The target, a molybdopterin-dependent oxidoreductase from Candidatus Binatus sp.: MAFVRTRQRSILPALLTLLLCTPANVFAQASPAIALRVSGEVPNHLELSVADIAAFPRQTIRVTDDKGAQVEYGGVPVAEILKKAGAPLGQELKGPNLAVGLVASAPDGYRVLFSLTEFDPAFSDRVILMADRRDGKPLDTREGPLRFIVPGDKRHARWIRGVNVLEVFKGR

The starting design, a 73-residue helical minibinder: DEAFRRKYGEEIDYEADALEQVEELYESGEVNDEDVAEMLRNALEMYKGDAELYEYFKREFAEFFEELKRRRR

In silico complex, binder last:
């Protein structure tokens, strides 16, 4: 069961404990830790746990690492996450929406930029993957828990490690 | 020194790019001292499974942060 938590600004209030008036909001705060936020100029802001991400349609991609070894990454096409956020992919990816982009960022301050078209199958056969597994195992701390895999990039500078925020924006 | 760069060059280059981005955020006023400290702590945690890299980046990040704060004075 995937637990998807949309961003909520108003949210201290949803408590109902007659007996104790315990801060039952404390128990609601026991929700799974958020592994990825999707925000910005999209209709649906997302707060996804590791389990939520694992429940999306999954793929594996075989790539060559920096030492020439074949590595298999498993995860979710970033496009699937962007679809859930309501990003204008598919038939909506035209006209002004061609100027939509995405910044992926991590808690260490690393940031990289993509255009939205890079994620759309009508524009590219390449699958940019939100990986949570390497060779069948969860990503270790050097990469994970989530990493972008960007097949075809000659330098791996956009293979952001520990990515936890996707910010969608309209370029002007 | 050269053997170290051969072994860890990708990590070194990655973190060099990360530090330049943190510097830009700091100099623009988008993040404060506490934010930078947290970012550097988060970066260092990625290397906790490799003592050699961990100690290398611990020194590099501490020097970076002290220099960054010095320039704000």
């Amino acid at each position: 069961m995937a637990f998807v938590r949309t961003r909520q600004r108003s949210i201290l209030p949803a408590l109902l404990t007659l007996l104790l008036c315990t801060p039952a909001n404390v128990f609601a705060q026991a929700s799974p830790a958020i592994a990825l936020r999707v925000s910005g100029e999209v209709p649906n802001h997302l707060e996804l746990s590791v389990a939520d991400i694992a429940a999306f349609p999954r793929q594996t991609i075989r790539v060559t690492d920096d030492k020439g070894a074949q590595v298999e990454y498993g995860g979710v096409p970033v496009a699937e996450i962007l679809k859930k956020a309501g990003a204008p992919l598919g038939q909506e990816l035209k006209g002004p929406n061609l100027a939509v982009g995405l910044v992926a960022s991590a808690p260490d301050g690393y940031r990289v930029l993509f255009s939205l078209t890079e994620f759309d199958p009508a524009f590219s056969d390449r699958v940019i993957l939100m990986a949570d597994r390497r060779d069948g195992k969860p990503l270790d701390t050097r990469e994970g828990p989530l990493r972008f895999i960007v097949p075809g990039d000659k330098r791996h500078a956009r293979w952001i490690r520990g990515v936890n925020v996707l910010e969608v924006f309209k370029g002007r | 020194d050269e053997a170290f760069r051969r072994k860890y060059g990708e990590e070194i280059d990655y973190e060099a790019d990360a530090l330049e981005q943190v510097e830009e955020l700091y100099e623009s006023g988008e993040v404060n001292d506490e934010d930078v400290a947290e970012m550097l702590r988060n970066a260092l945690e990625m290397y906790k499974g490799d003592a050699e890299l961990y100690e290398y980046f611990k020194r590099e990040f501490a020097e970076f942060f002290e220099e960054l704060k010095r320039r704000r004075r």

The site combined the target's strand residues Gly109, Tyr110, Arg111 and Arg147 with nearby loops, which supplied acidic Asp66 and Asp108 and basic Arg142, Arg155 and Arg161. The binder faced it mainly with its first two helices. All structures and binding outcomes here were computed, and none was measured. Each variant was built on, and compared with, the best design so far, called the template.

The first swap was p.Tyr14Gln, in helix 1. The binder's tyrosine had packed against the target's Tyr110, Ile160 and Arg161 and hydrogen-bonded to the Arg161 backbone. The predicted effect was positive, and this variant became the template. Glutamine gave up Ile160 but kept the other contacts and added a hydrogen bond to the target's Asp108, which may have outweighed the loss of the ring.

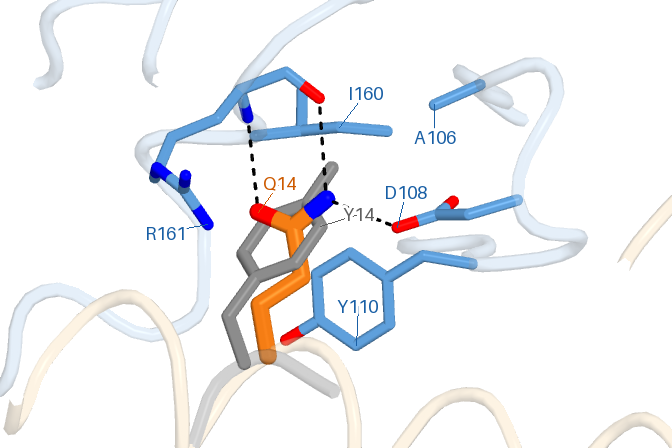
The p.Tyr14Gln swap near Asp108, Tyr110 and Arg161, with the old side chain gray, the new one orange and target residues blue. Only one of the repeated predictions is pictured each time, with dashes for its possible hydrogen bonds; a bond that most other predictions lack is treated as absent in the text.

In helix 2, p.Met46Lys replaced a methionine that lay against the target's Asp108 and Arg161, its backbone hydrogen-bonded to Thr141 and Arg142. The swap was predicted to impair binding. Lysine formed a salt bridge with Asp108, but the binder's Gln14 lost its bond to that residue, and its Glu10 lost a salt bridge to Arg147. Lysine and glutamine may have competed for one carboxylate.

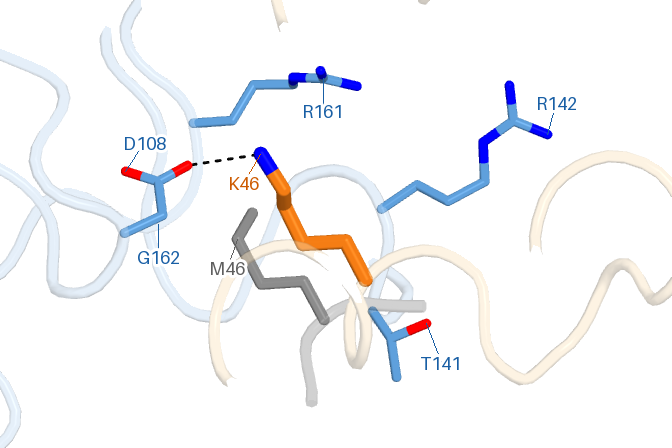
The p.Met46Lys swap beside the target's Asp108, Thr141 and Arg142.

Next came p.Arg6Phe + p.Gln14Arg + p.Glu34Leu. Arg6 had only grazed the target's Lys67, Gln14 had bonded to Asp108 and the Arg161 backbone, and Glu34 had no lasting contact. Predicted binding was about the same, so the template stayed. Arg14 made a salt bridge to Asp108 and kept the backbone bond, plausibly doing glutamine's job, while the other two positions remained peripheral.

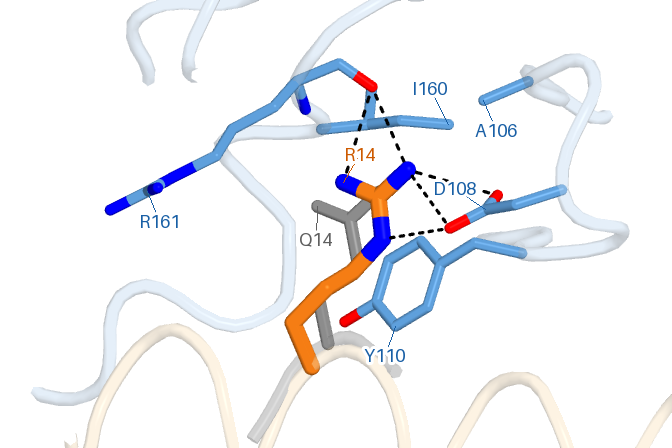
The p.Gln14Arg swap among the target's Asp108, Tyr110 and Arg161.

In p.Lys7Tyr + p.Gln21Lys + p.Ala43Val, the outgoing lysine had brushed the target's Lys67, and the alanine had sat against Asp108. Gln21 had touched Tyr110 and hydrogen-bonded to the Arg111 backbone. The predicted effect was strongly negative, and the binder could not be placed reliably. A positive charge beside Arg111 was one suspect, though no swap was isolated.

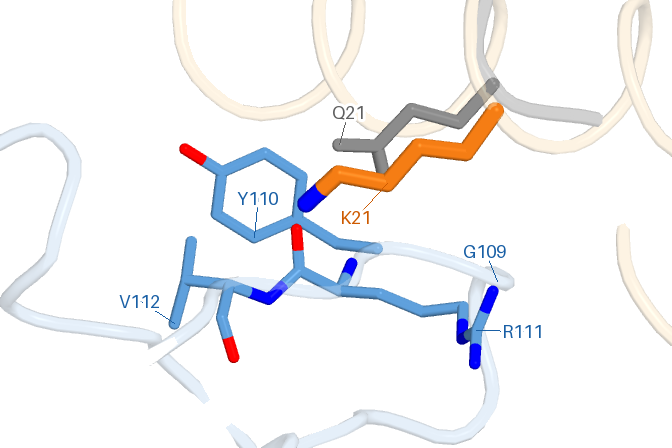
The p.Gln21Lys swap overlaid near the target's Tyr110 and Arg111.

The variant p.Gln14Tyr + p.Gln21Val + p.Tyr47Glu changed both interface glutamines, partners of the target's Asp108, Arg161 and Arg111, along with a tyrosine that had rested on Arg142 and bonded to Arg161. Together they were predicted to impair binding severely, leaving no trustworthy complex. Valine cannot hydrogen-bond through its side chain, which may have mattered, but the other swaps could also have been responsible.

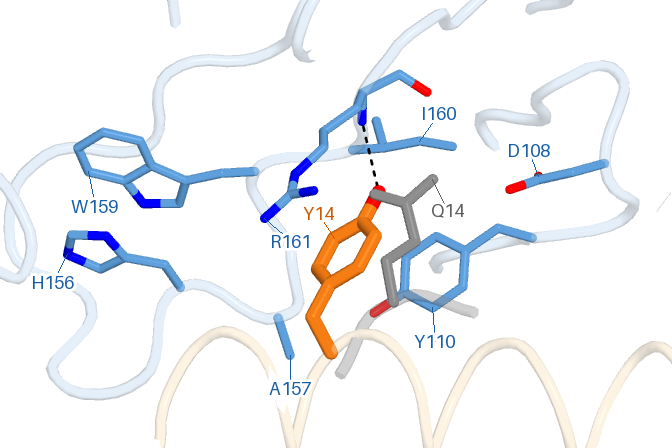
The p.Gln14Tyr swap beside the target's Tyr110, Ile160 and Arg161.

With p.Gln14Trp + p.Val22Asn + p.Met46Trp, two residues touching the target's Asp108 and Arg161 changed, as did a valine at the fringe of Asp108 and Gly109. The predicted effect was heavily negative, and the binder's position became uncertain. Two bulky indole rings may have crowded the same patch.

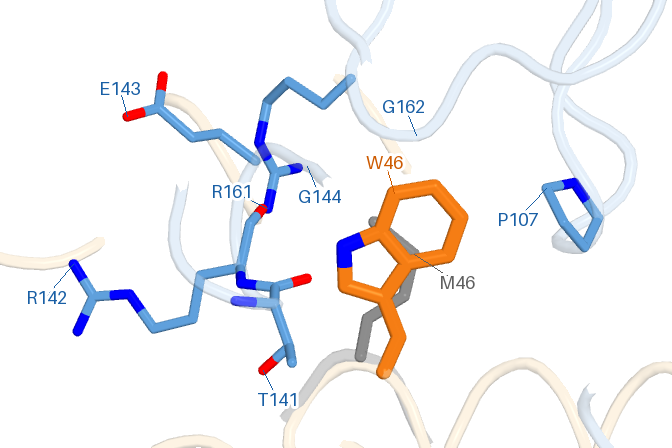
The p.Met46Trp swap overlaid near the target's Thr141, Arg142 and Arg161.

Then came p.Asp13Glu + p.Gln14Tyr + p.Met46Lys. Asp13 had no stable partner, while Gln14 and Met46 both touched the target's Asp108 and Arg161. This combination was predicted to improve binding and became the template. The longer Glu13 reached a salt bridge with the target's Arg155, Tyr14 regained Ile160, and Lys46 paired with Asp108.

Glutamine had earlier beaten tyrosine, and Lys46 alone had hurt, so context evidently mattered. Perhaps lysine paid off once position 14 no longer claimed Asp108, or perhaps Glu13 supplied the gain.

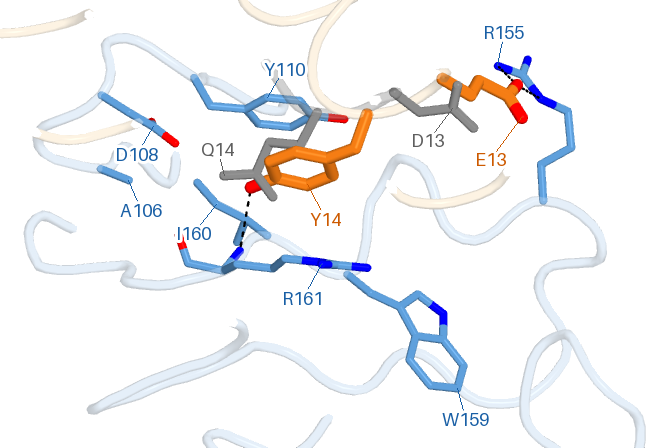
The p.Asp13Glu and p.Gln14Tyr swaps near the target's Tyr110, Arg155 and Ile160.

On its own, p.Gln21Tyr replaced the glutamine that packed against the target's Arg111 and bonded to its backbone. The predicted effect was sharply negative. Tyrosine still leaned on Arg111, but the hydrogen bond was gone. An exposed strand backbone offers polar groups in fixed positions, and glutamine's flexible amide probably matched them as a rigid ring could not.

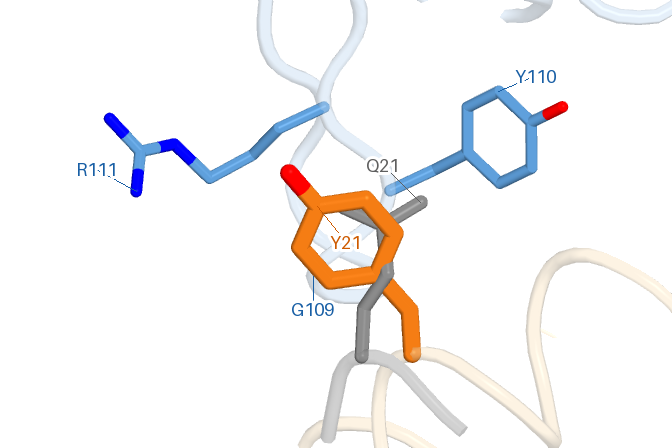
The p.Gln21Tyr swap beside the target's Gly109, Tyr110 and Arg111.

Three helix 1 residues changed in p.Tyr8Asp + p.Glu11Trp + p.Asp17Trp. Tyr8 had skimmed the target's Arg142, Glu11 had formed a salt bridge with it, and Asp17 had paired with Arg155 while touching Tyr110. The set was predicted to impair binding greatly, and no dependable placement emerged. Trading arginine-facing acids for large neutral rings was a plausible cause.

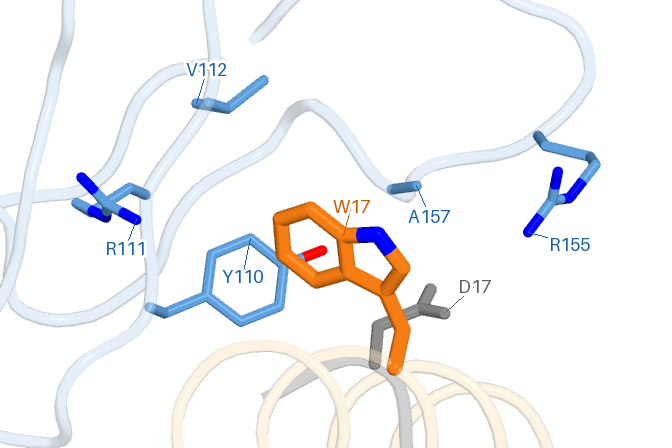
The p.Asp17Trp swap overlaid near the target's Tyr110 and Arg155.

Farther along helix 1, p.Leu25Arg changed a leucine that only just reached the target's Arg111. The predicted effect was roughly neutral, and the template was kept. Arg25 hydrogen-bonded to the Gly109 backbone, and the binder's Glu30 gained a salt bridge to Arg111. However, Arg25 also sat close to Arg111's like charge, so gains and costs may have cancelled.

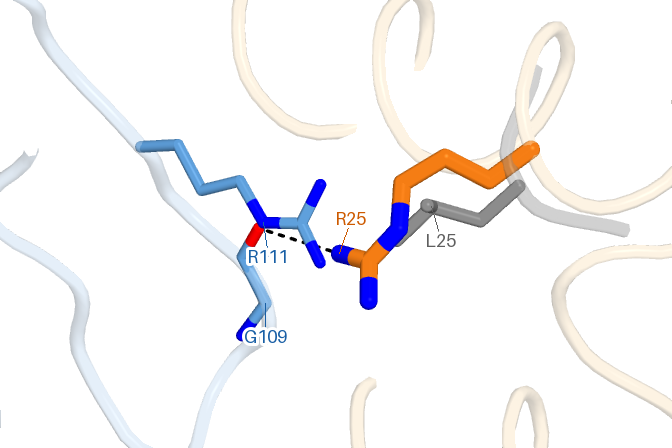
The p.Leu25Arg swap next to the target's Gly109 and Arg111.

The single swap p.Tyr14Lys took the ring away from the target's Tyr110, Ile160 and Arg161. Its predicted effect was strongly negative, with no convincing bound arrangement. Positive charge alone seemed an insufficient explanation, since arginine had been tolerated here alongside Met46. With Lys46 already on Asp108, another cation may have lacked a partner while also sacrificing the ring's packing.

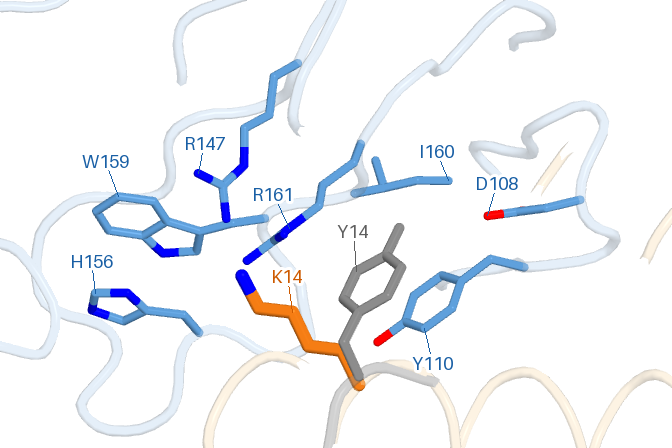
The p.Tyr14Lys swap overlaid among the target's Asp108, Tyr110, Ile160 and Arg161.

In p.Glu13Val + p.Tyr14Phe, the glutamate had been paired with the target's Arg155, and the tyrosine had supplied packing and the bond to the Arg161 backbone. The pair was predicted to impair binding substantially. Val13 made no lasting contact, and Phe14, lacking a hydroxyl, kept only its packing against Arg161. Either loss could have driven the result.

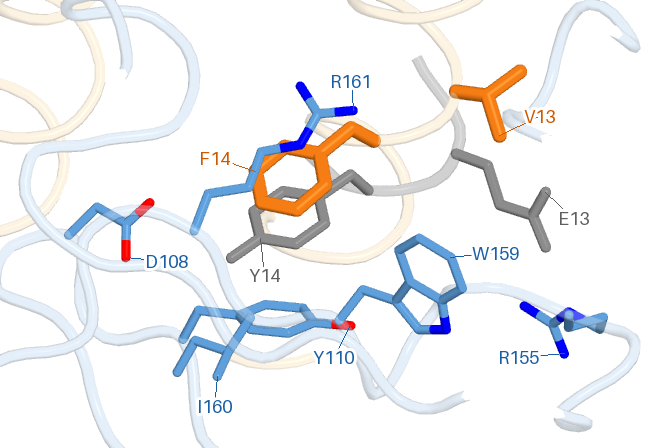
The p.Glu13Val and p.Tyr14Phe swaps near the target's Tyr110, Arg155 and Arg161.

The variant p.Tyr14His + p.Met39Leu changed that same tyrosine and a helix 2 methionine lying across the target's Asp108 and Gly109. The predicted effect was negative by a wide margin. His14 lost Ile160 and the backbone bond, and Leu39 lost Gly109. Both shorter side chains may have fallen short of their partners, although their effects could not be separated.

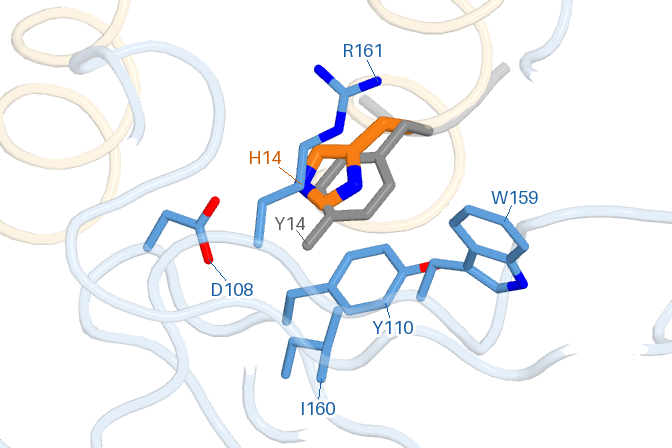
The p.Tyr14His swap among the target's Tyr110, Ile160 and Arg161.

Two small residues changed in p.Ala18Leu + p.Gly49Asp. The alanine had touched the target's Tyr110, while the glycine, in a binder loop, had no steady partner. The swaps were predicted to improve binding and were carried forward. Leu18 spread over Asp108, Gly109 and Tyr110, whereas Asp49 only brushed Thr141. Elsewhere, the binder's Leu53 settled against Arg142 and its Glu11 paired with Arg161. Leucine filling space over the glycine, which has no side chain, was a likely contributor, though it was never tested alone.

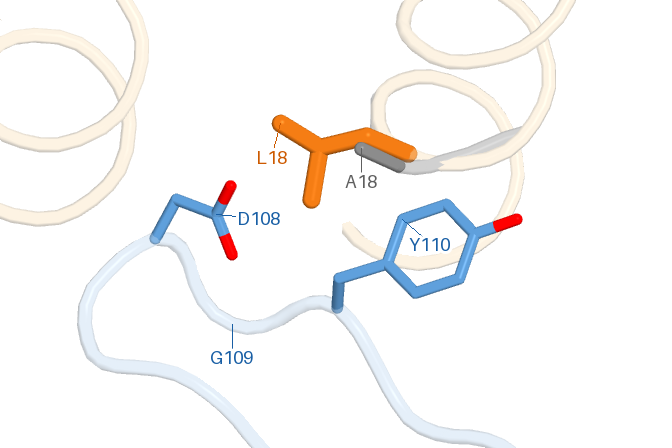
The p.Ala18Leu swap over the target's Asp108, Gly109 and Tyr110.

In p.Lys7Asn + p.Val22Ile + p.Asp49Glu, Lys7 had bonded through its backbone to the target's Lys67, while Val22 and Asp49 had lightly touched Asp108 and Thr141, respectively. Predicted binding was essentially unchanged, and the template stood. Asn7 kept the bond, which needs no particular side chain. Ile22 stayed marginal, and Glu49 packed against Thr141 without evident benefit.

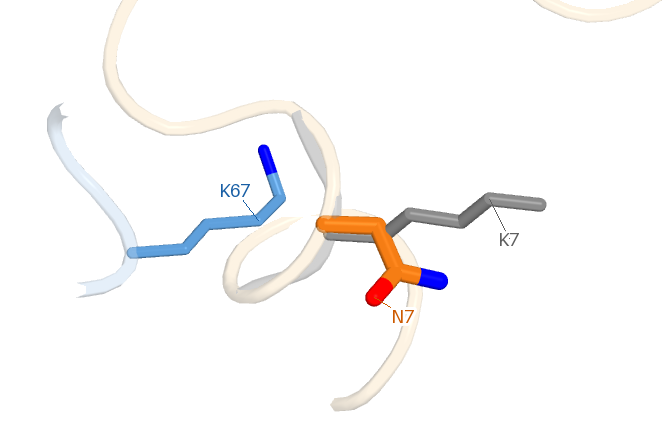
The p.Lys7Asn swap beside the target's Lys67.

The best design overall therefore carried p.Asp13Glu + p.Ala18Leu + p.Met46Lys + p.Gly49Asp. It was predicted to bind far better than the start, with a confidently modelled interface, although Glu13's salt bridge was no longer among its steady contacts.

The final sequence: DEAFRRKYGEEIEYEADLLEQVEELYESGEVNDEDVAEMLRNALEKYKDDAELYEYFKREFAEFFEELKRRRR

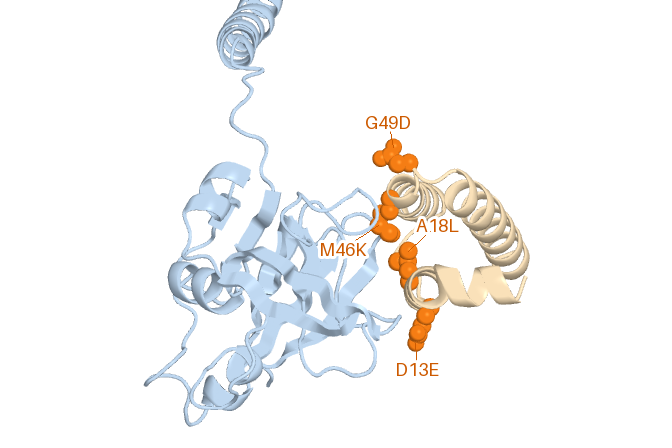
The final complex, with the target pale blue, the binder pale orange and side chains that differ from the start as orange spheres.

For this target, the predictions favor a packed center held by hydrogen bonds to the target's backbone. Binder position 14 should reach the Arg161 backbone, with tyrosine in the company of Lys46, or glutamine alongside Met46. Position 21 favors glutamine for the Arg111 backbone. The best design also set Leu18 over Gly109 and Tyr110, and placed Met39, Asn42 and Lys46 around Asp108.

Around that center, the modelled interface favors acids facing the target's arginines: Glu10 for Arg147 and Arg161, Glu11 for Arg142 and Arg161, Asp17 for Arg155, and Asp50 for Arg142, where Tyr47 and Leu53 also packed. Peripheral positions such as 6, 25 and 34 appeared tolerant. The predictions argue against tyrosine at 21 and against combining Lys46 with glutamine or lysine at 14. Less certainly, since these came with other swaps, they also disfavor tryptophans within the interface and rings at 14 that miss the backbone hydrogen bond.